Substitutions in a Minibinder Against the Antitoxin HicB

The target is the antitoxin HicB: MTNYAVDAEHTGKWWVLQCREFPGAITQVRRLDQADQIVEAISFVSGDSPDTITVTVQPRLPDELGALISTAQAQRQRARELEASAARDLTRGARELVAHGLSQRDAAVILGVSHQRVHQLVTADALSTG

The starting minibinder is: SKETMDILNFIDNTLDEMIHGLNQLLNALRKAAKASGGETKKIILELADFTVSEIEKLMAAKRAVRAAKEEEARQ

Computed backbone of the complex, before any changes:
Amino acid sequence: MTNYAVDAEHTGKWWVLQCREFPGAITQVRRLDQADQIVEAISFVSGDSPDTITVTVQPRLPDELGALISTAQAQRQRARELEASAARDLTRGARELVAHGLSQRDAAVILGVSHQRVHQLVTADALSTG
Amino acid sequence: SKETMDILNFIDNTLDEMIHGLNQLLNALRKAAKASGGETKKIILELADFTVSEIEKLMAAKRAVRAAKEEEARQ
């Protein structure tokens, strides 16, 4: 398996893809998820079998768009991390309330979730230390 | 000006059409090379190399037109 770097530039209607290691491997696609279409051009130029070729696409973006997208991606990642942390805290809270003698229904009222959700939190992965 | 922007848009669109046509030609040349041998194949591969070079030049021109459009939009 050989992985090739592929530069991608949007020209209005198309993405023009060009293999960095083999510049003669150029193709156009409508969407970046079609980038594997350059594999045949790379195979032709390199002599490698298409089955042995993988690509990593590196889009060319204006600096201001690149910064905006990086910020959005970082914010999305932070939100995922906060969601995971909140789920862990909710599980710990539900288990502690029940361990202190509260019913699952009372724990649900306190935590602001459904009784079914509390049941899931205290029984699912119960052997897993959190 | 509006006239300048209209000219830049025309050039930009024309370059896009030329790049697309050259990409279609390159695809055809690769297919022809696979079906050819000897001196014929060599000539087709040389034309493919030339076609790649022309695509690269047109891509550079497209970048220059885009930069000019951005400068005009700020005026």

Every structure described here is a prediction, and computation rather than measurement decides whether a substitution strengthens binding, weakens it or leaves it alone.

Round 1. D16->N, in the binder's first helix, scores far below the starting design. D16 makes a hydrogen bond to T11 in a target loop, whereas the asparagine variant cannot be placed on the target with any confidence. The two side chains are almost the same size, so the likely cause is the exchange of a negative carboxylate for a neutral amide. The starting design remains the running best.

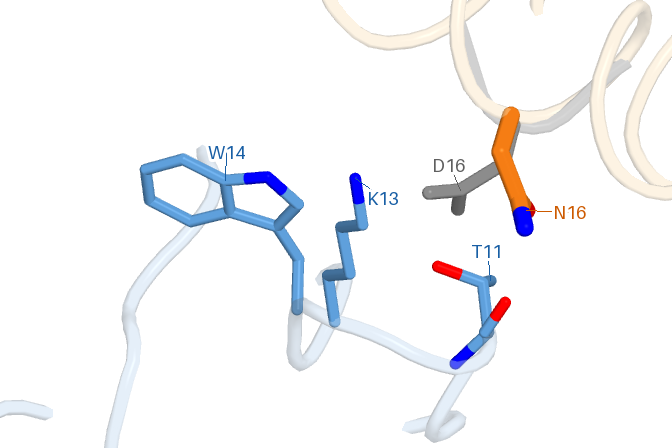
D16->N is laid onto the earlier design's pose, with the old side chain in gray, the new one in orange and target T11, K13 and W14 in blue. These views use one predicted model apiece and draw its polar contacts as dashes; the text follows the consensus of the predictions, so the two can differ.

Round 2. With K62->R in the second helix, predicted affinity increases. Lysine rests against target T11 and hydrogen-bonds to its backbone; arginine keeps the packing but bonds to the backbone of target H10, perhaps because its guanidinium group reaches farther. Elsewhere, binder R66 loses its own bond to that backbone, and binder H20 gains a hydrogen bond to target W14, so the benefit need not be purely local. This variant becomes the running best.

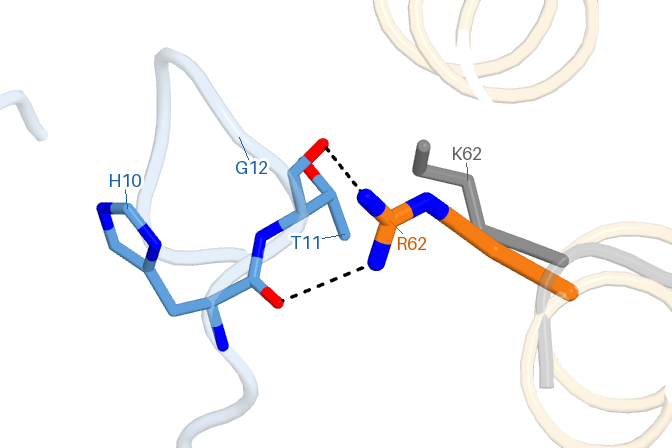
K62->R is shown beside target H10, T11 and G12.

Round 3. The variant D16->E + N23->F is predicted to bind more tightly than the running best. Glutamate retains the charge and adds a methylene, trading contact with target T11 for packing on G12 and K13 and a hydrogen bond to the K13 backbone. Where N23 touches only target Q28, phenylalanine spreads over V16, I26, T27 and Q28, a partly nonpolar strand surface that plausibly suits a ring. Three contacts disappear: the hydrogen bonds from binder H20 and R62 to target W14 and H10, respectively, and the packing of binder I55 on target I26. Either substitution could supply the gain, and both are carried forward.

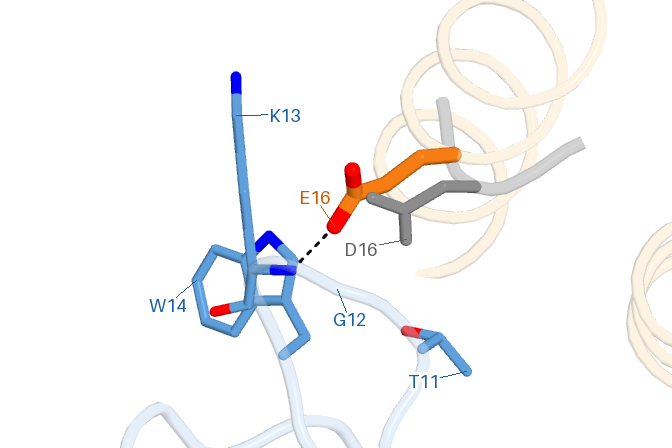
D16->E is shown with target T11, G12, K13 and W14.

Round 4. F23->Q + L45->Y is expected to reduce affinity sharply. In the running best, F23 covers the target strands and L45 lies against target F44; the variant has no reliable bound arrangement. A polar amide may serve poorly over target V16 and I26, or tyrosine may be too bulky beside F44, but the effects cannot be separated. Neither substitution is kept.

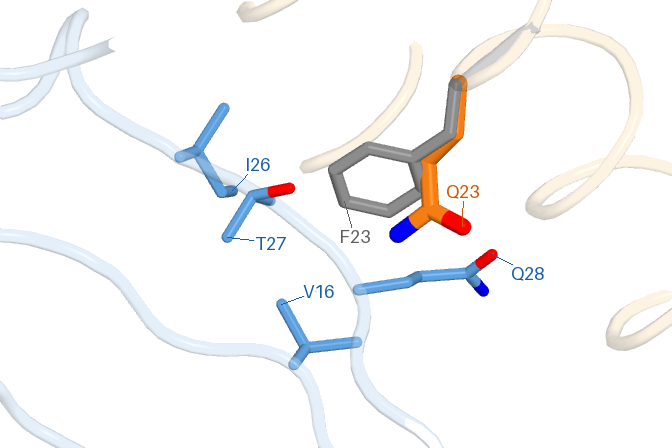
F23->Q is laid onto the earlier design's pose near target V16, I26, T27 and Q28.

Round 5. The combination F50->K + R62->K is computed to be favorable. Position 50 has no persistent target contact with either side chain, and at position 62 both arginine and lysine now pack against target T11 and bond to its backbone. The visible gain is at binder E16, which adds packing and a hydrogen bond to T11. The contacts do not reveal which substitution is responsible, so this need not contradict round 2. Both enter the running best.

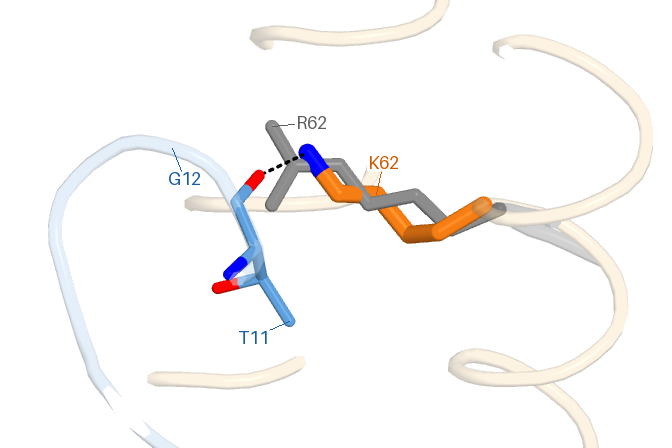
R62->K is shown next to target T11 and G12.

Round 6. A48->I + E70->A scores about level with the running best. The larger isoleucine reaches target F44, which alanine does not, and binder E16 adds a contact with target G12. Position 70 stays off the interface. Binder R30, A33, K34 and L45 already surround F44, which may leave little for another nonpolar neighbor to contribute. The pair is not adopted.

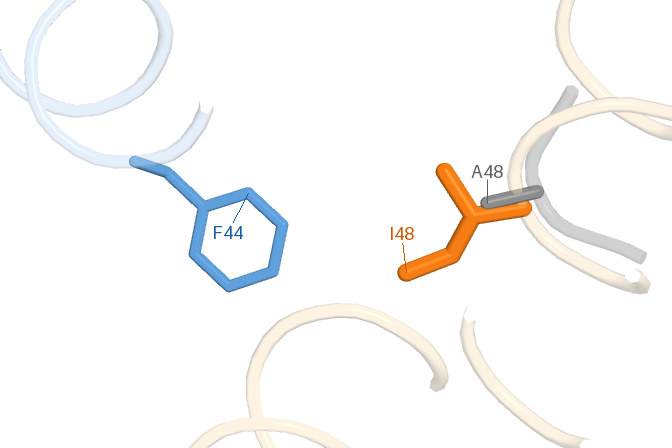
A48->I is shown with target F44.

Round 7. Predicted affinity decreases steeply with E16->Q + E56->H. Glutamine preserves the contacts with target T11 and the packing on K13, but loses glutamate's hydrogen bonds to the backbone of K13 and W14. Histidine retains the bond from position 56 to target Q18 and also packs against it, while binder M59 slips off target T11. Together with round 1, this suggests that the target loop prefers a carboxylate, a strong acceptor for backbone NH groups, although the histidine may share the blame. The running best stands.

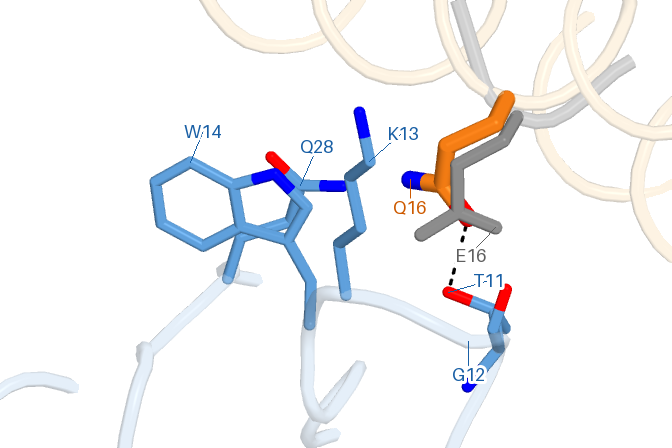
E16->Q is shown among target T11, G12, K13, W14 and Q28.

Round 8. A binder carrying E56->K + K62->T is predicted to bind more weakly. Lysine at 56 only grazes target Q18, to which glutamate makes a hydrogen bond. Threonine at 62, probably too short to replace lysine, gives up the backbone bond to target T11 and hardly reaches that residue. Binder E16 gains packing on target G12 and W14, apparently without making up for these losses, and the variant is dropped.

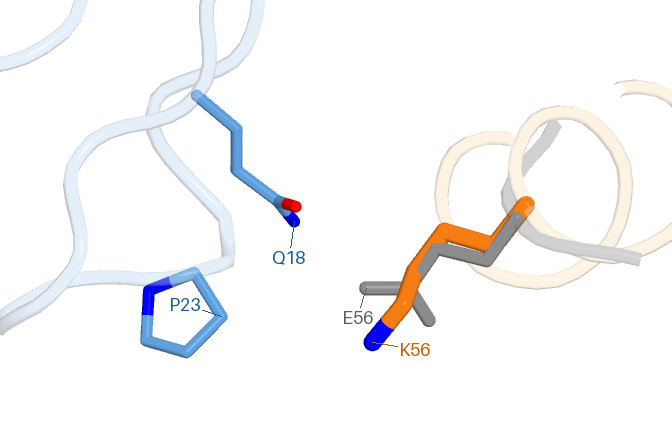
E56->K is shown near target Q18 and P23.

Round 9. E70->A alone leaves predicted affinity essentially unchanged. Neither glutamate nor alanine makes a lasting target contact from this site late in the second helix, so the charge appears dispensable. The running best keeps E70.

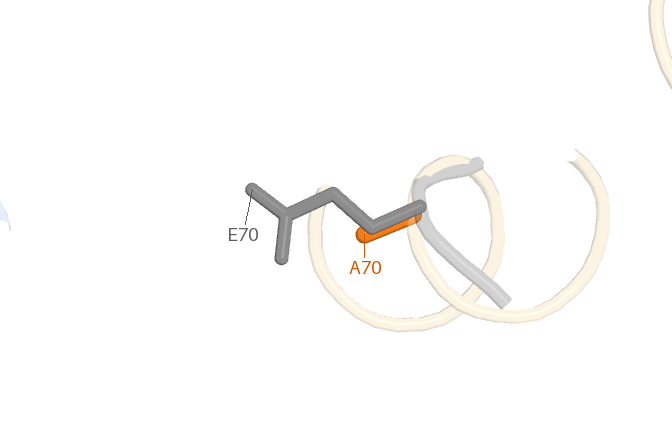
E70->A is shown with no target residue close enough to be drawn.

Round 10. F23->V is computed to be roughly neutral. Valine holds on to target T27 and Q28 but lacks the ring's contacts with V16 and I26. Meanwhile, binder I55 regains target I26, and binder R30 picks up target A41. These adjustments may compensate for the smaller side chain, and an aromatic ring is evidently not required here. F23 stays in the running best.

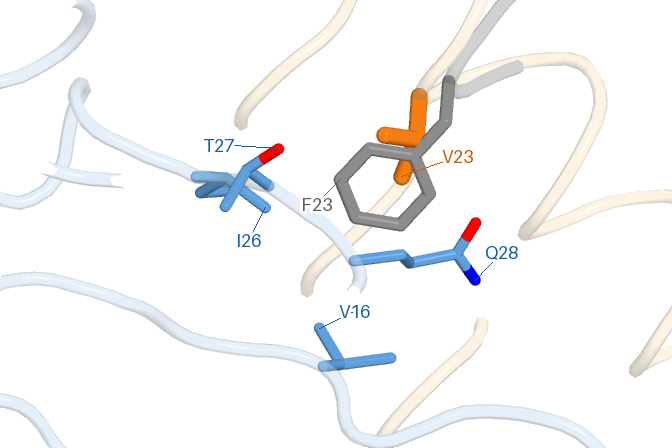
F23->V is shown against target V16, I26, T27 and Q28.

Round 11. The pair I43->T + E70->A is expected to have little effect on affinity. Neither position engages the target steadily, before or after substitution, which probably explains why making one more polar and removing the charge from the other matters so little. Neither change is retained.

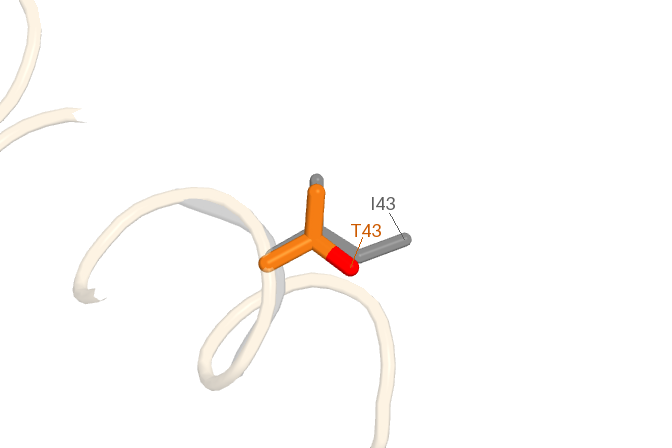
I43->T is shown without target residues, as none lies near enough.

Round 12. With I43->T + A48->I, the design scores about the same as the running best. Position 43 again stays clear of the target, and I48 again meets target F44. As in round 6, an additional contact brings no clear predicted benefit, so the running best is unchanged.

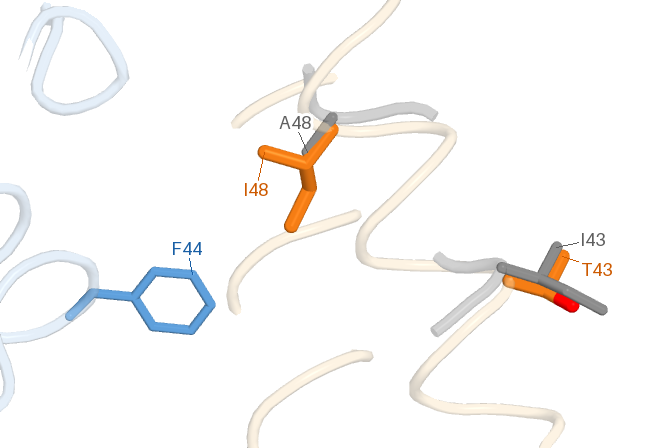
A48->I and I43->T are shown with target F44.

Round 13. R30->F + V52->D is computed to be strongly unfavorable. R30 hydrogen-bonds to the backbone of target G24 and I26 and leans on F44, while binder V52 packs against the same G24 and I26. The variant yields no trustworthy complex, so its contacts are unknown. Phenylalanine's ring cannot donate those hydrogen bonds, and aspartate would put a charge where a nonpolar group sits; either could disrupt this shared patch. Both are discarded.

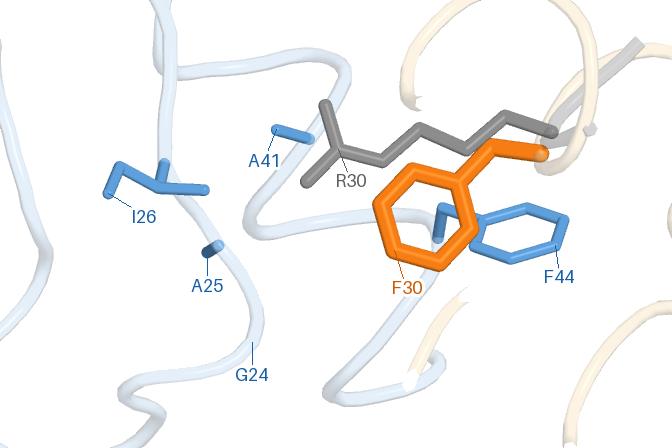
R30->F is laid onto the earlier design's pose beside target G24, A25, I26, A41 and F44.

Round 14. The variant F23->H + R30->A scores far below the running best. Once more, no dependable binding geometry emerges. Alanine has nothing to replace arginine's bonds to the backbone of target G24 and I26, and histidine offers a more polar ring to the strands that F23 covers. Loss of R30 is common to this round and the preceding one, which casts suspicion on it without isolating it. The variant is set aside.

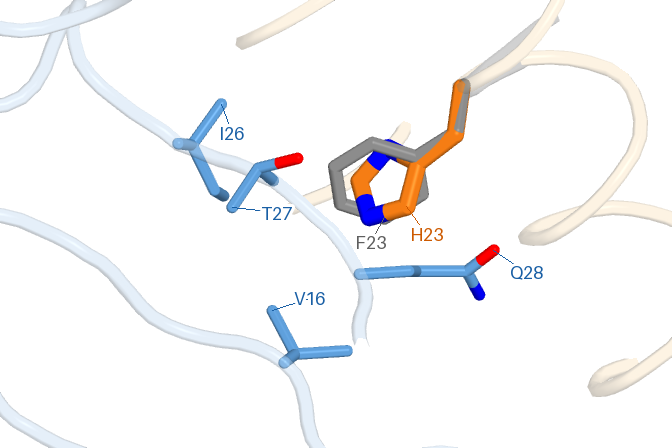
F23->H is laid onto the earlier design's pose with target V16, I26, T27 and Q28.

Round 15. E56->P is expected to reduce affinity. The hydrogen bond to target Q18 disappears, and proline makes no steady contact in its place, although binder E16 and I55 gain packing on target G12 and I26, respectively. Proline also lacks a backbone NH and tends to distort helices, so the cost may reflect strain in the second helix as well as the missing bond. E56 is retained.

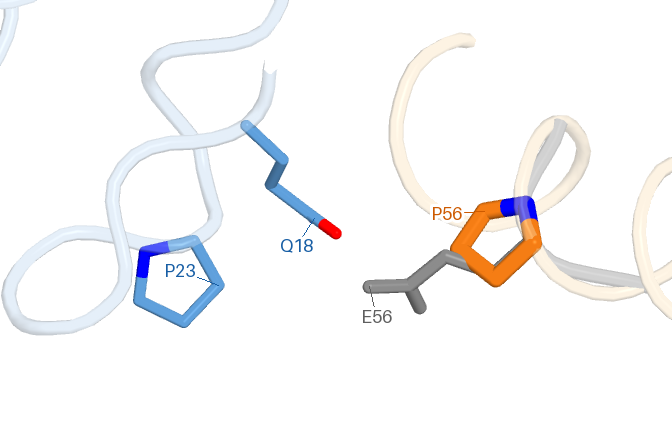
E56->P is shown beside target Q18 and P23.

Round 16. With R30->L + R63->L, the binder is predicted to bind far more weakly. Leucine at 30 still packs against target F44 but cannot bond to the backbone of G24 and I26. Leucine at 63 forfeits a salt bridge to target E9 and scarcely contacts it, though it also removes a positive charge near target R60. Nonpolar bulk seems a poor replacement for at least one of these arginines, and the running best keeps both.

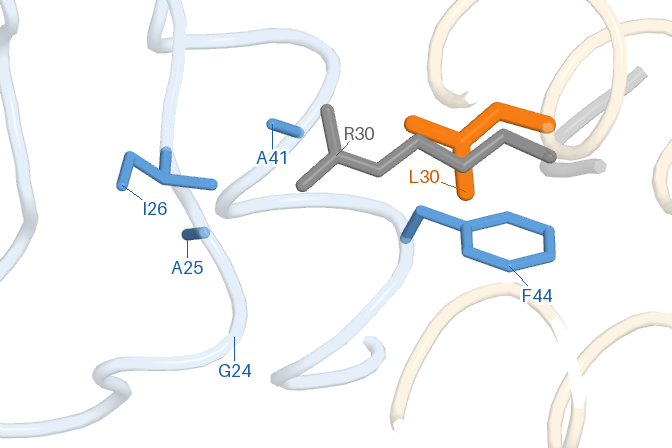
R30->L is shown among target G24, A25, I26, A41 and F44.

Round 17. Predicted affinity holds about steady with T40->V + R74->Q. The two positions lie toward opposite ends of the second helix, and neither the old nor the new side chains maintain contact with the target. The substitutions are not carried forward.

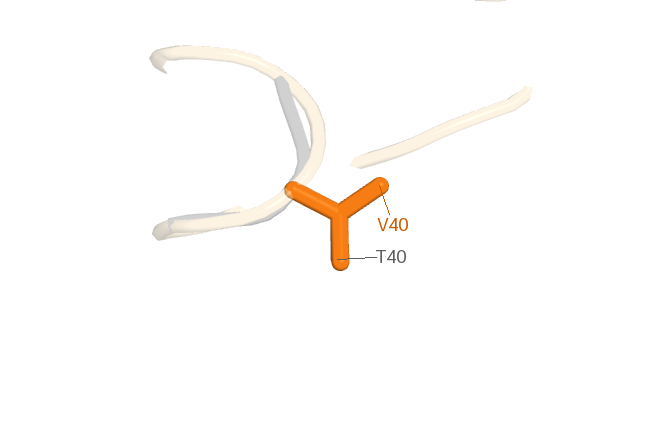
T40->V is shown with no target residue in drawing range.

Round 18. T4->I + R66->Q scores on a par with the running best. Position 4 makes no stable target contact in either form, but glutamine at 66 loses both a salt bridge to target E9 and a hydrogen bond to the backbone of target H10. The contacts alone do not explain this tolerance; possibly binder R63, which also pairs with E9, makes R66 redundant. The running best is left as it is.

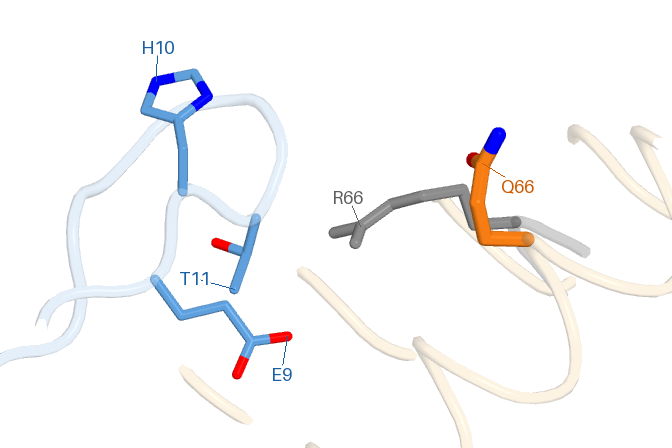
R66->Q is shown near target E9, H10 and T11.

The best design overall is the one from round 5: SKETMDILNFIDNTLEEMIHGLFQLLNALRKAAKASGGETKKIILELADKTVSEIEKLMAAKRAVRAAKEEEARQ

It differs from the start by D16->E + N23->F + F50->K, position 62 having returned to lysine. It scores far above the starting design, and its interface is predicted with confidence.

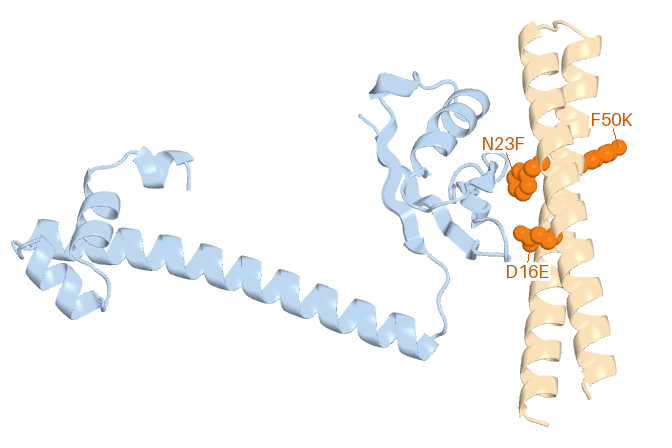
The whole final complex is shown with the target in pale blue, the binder in pale orange and the side chains that differ from the start as orange spheres.

On the binder's first helix, the predictions favor a carboxylate at position 16, where glutamate reaches the backbone of the target loop spanning T11 to W14. Position 23 does well with a nonpolar side chain over the target strands, phenylalanine and valine serving about equally. Arginine is favored at 30, where it bonds to the backbone of target G24 and I26; every variant lacking it scores far lower, although each carries a second substitution. Binder H20, A33 and K34 also contact the target but are untested.

On the second helix, the favored design has aliphatic side chains at 45 and 52, against target F44 and the G24 and I26 patch, respectively. It places glutamate at 56 for target Q18 and a long basic residue at 62 for the backbone around target T11, while binder M59 and R63 meet target E9. Much of this rests on paired substitutions, and M59 is never varied. Extra bulk at 48 brings no predicted gain, and the changes tried at 4, 40, 43, 66, 70 and 74 are tolerated. The predictions argue against an amide at 16 and proline at 56 and, less directly, against replacing R30, making 23 polar, charging 52 or shortening 62.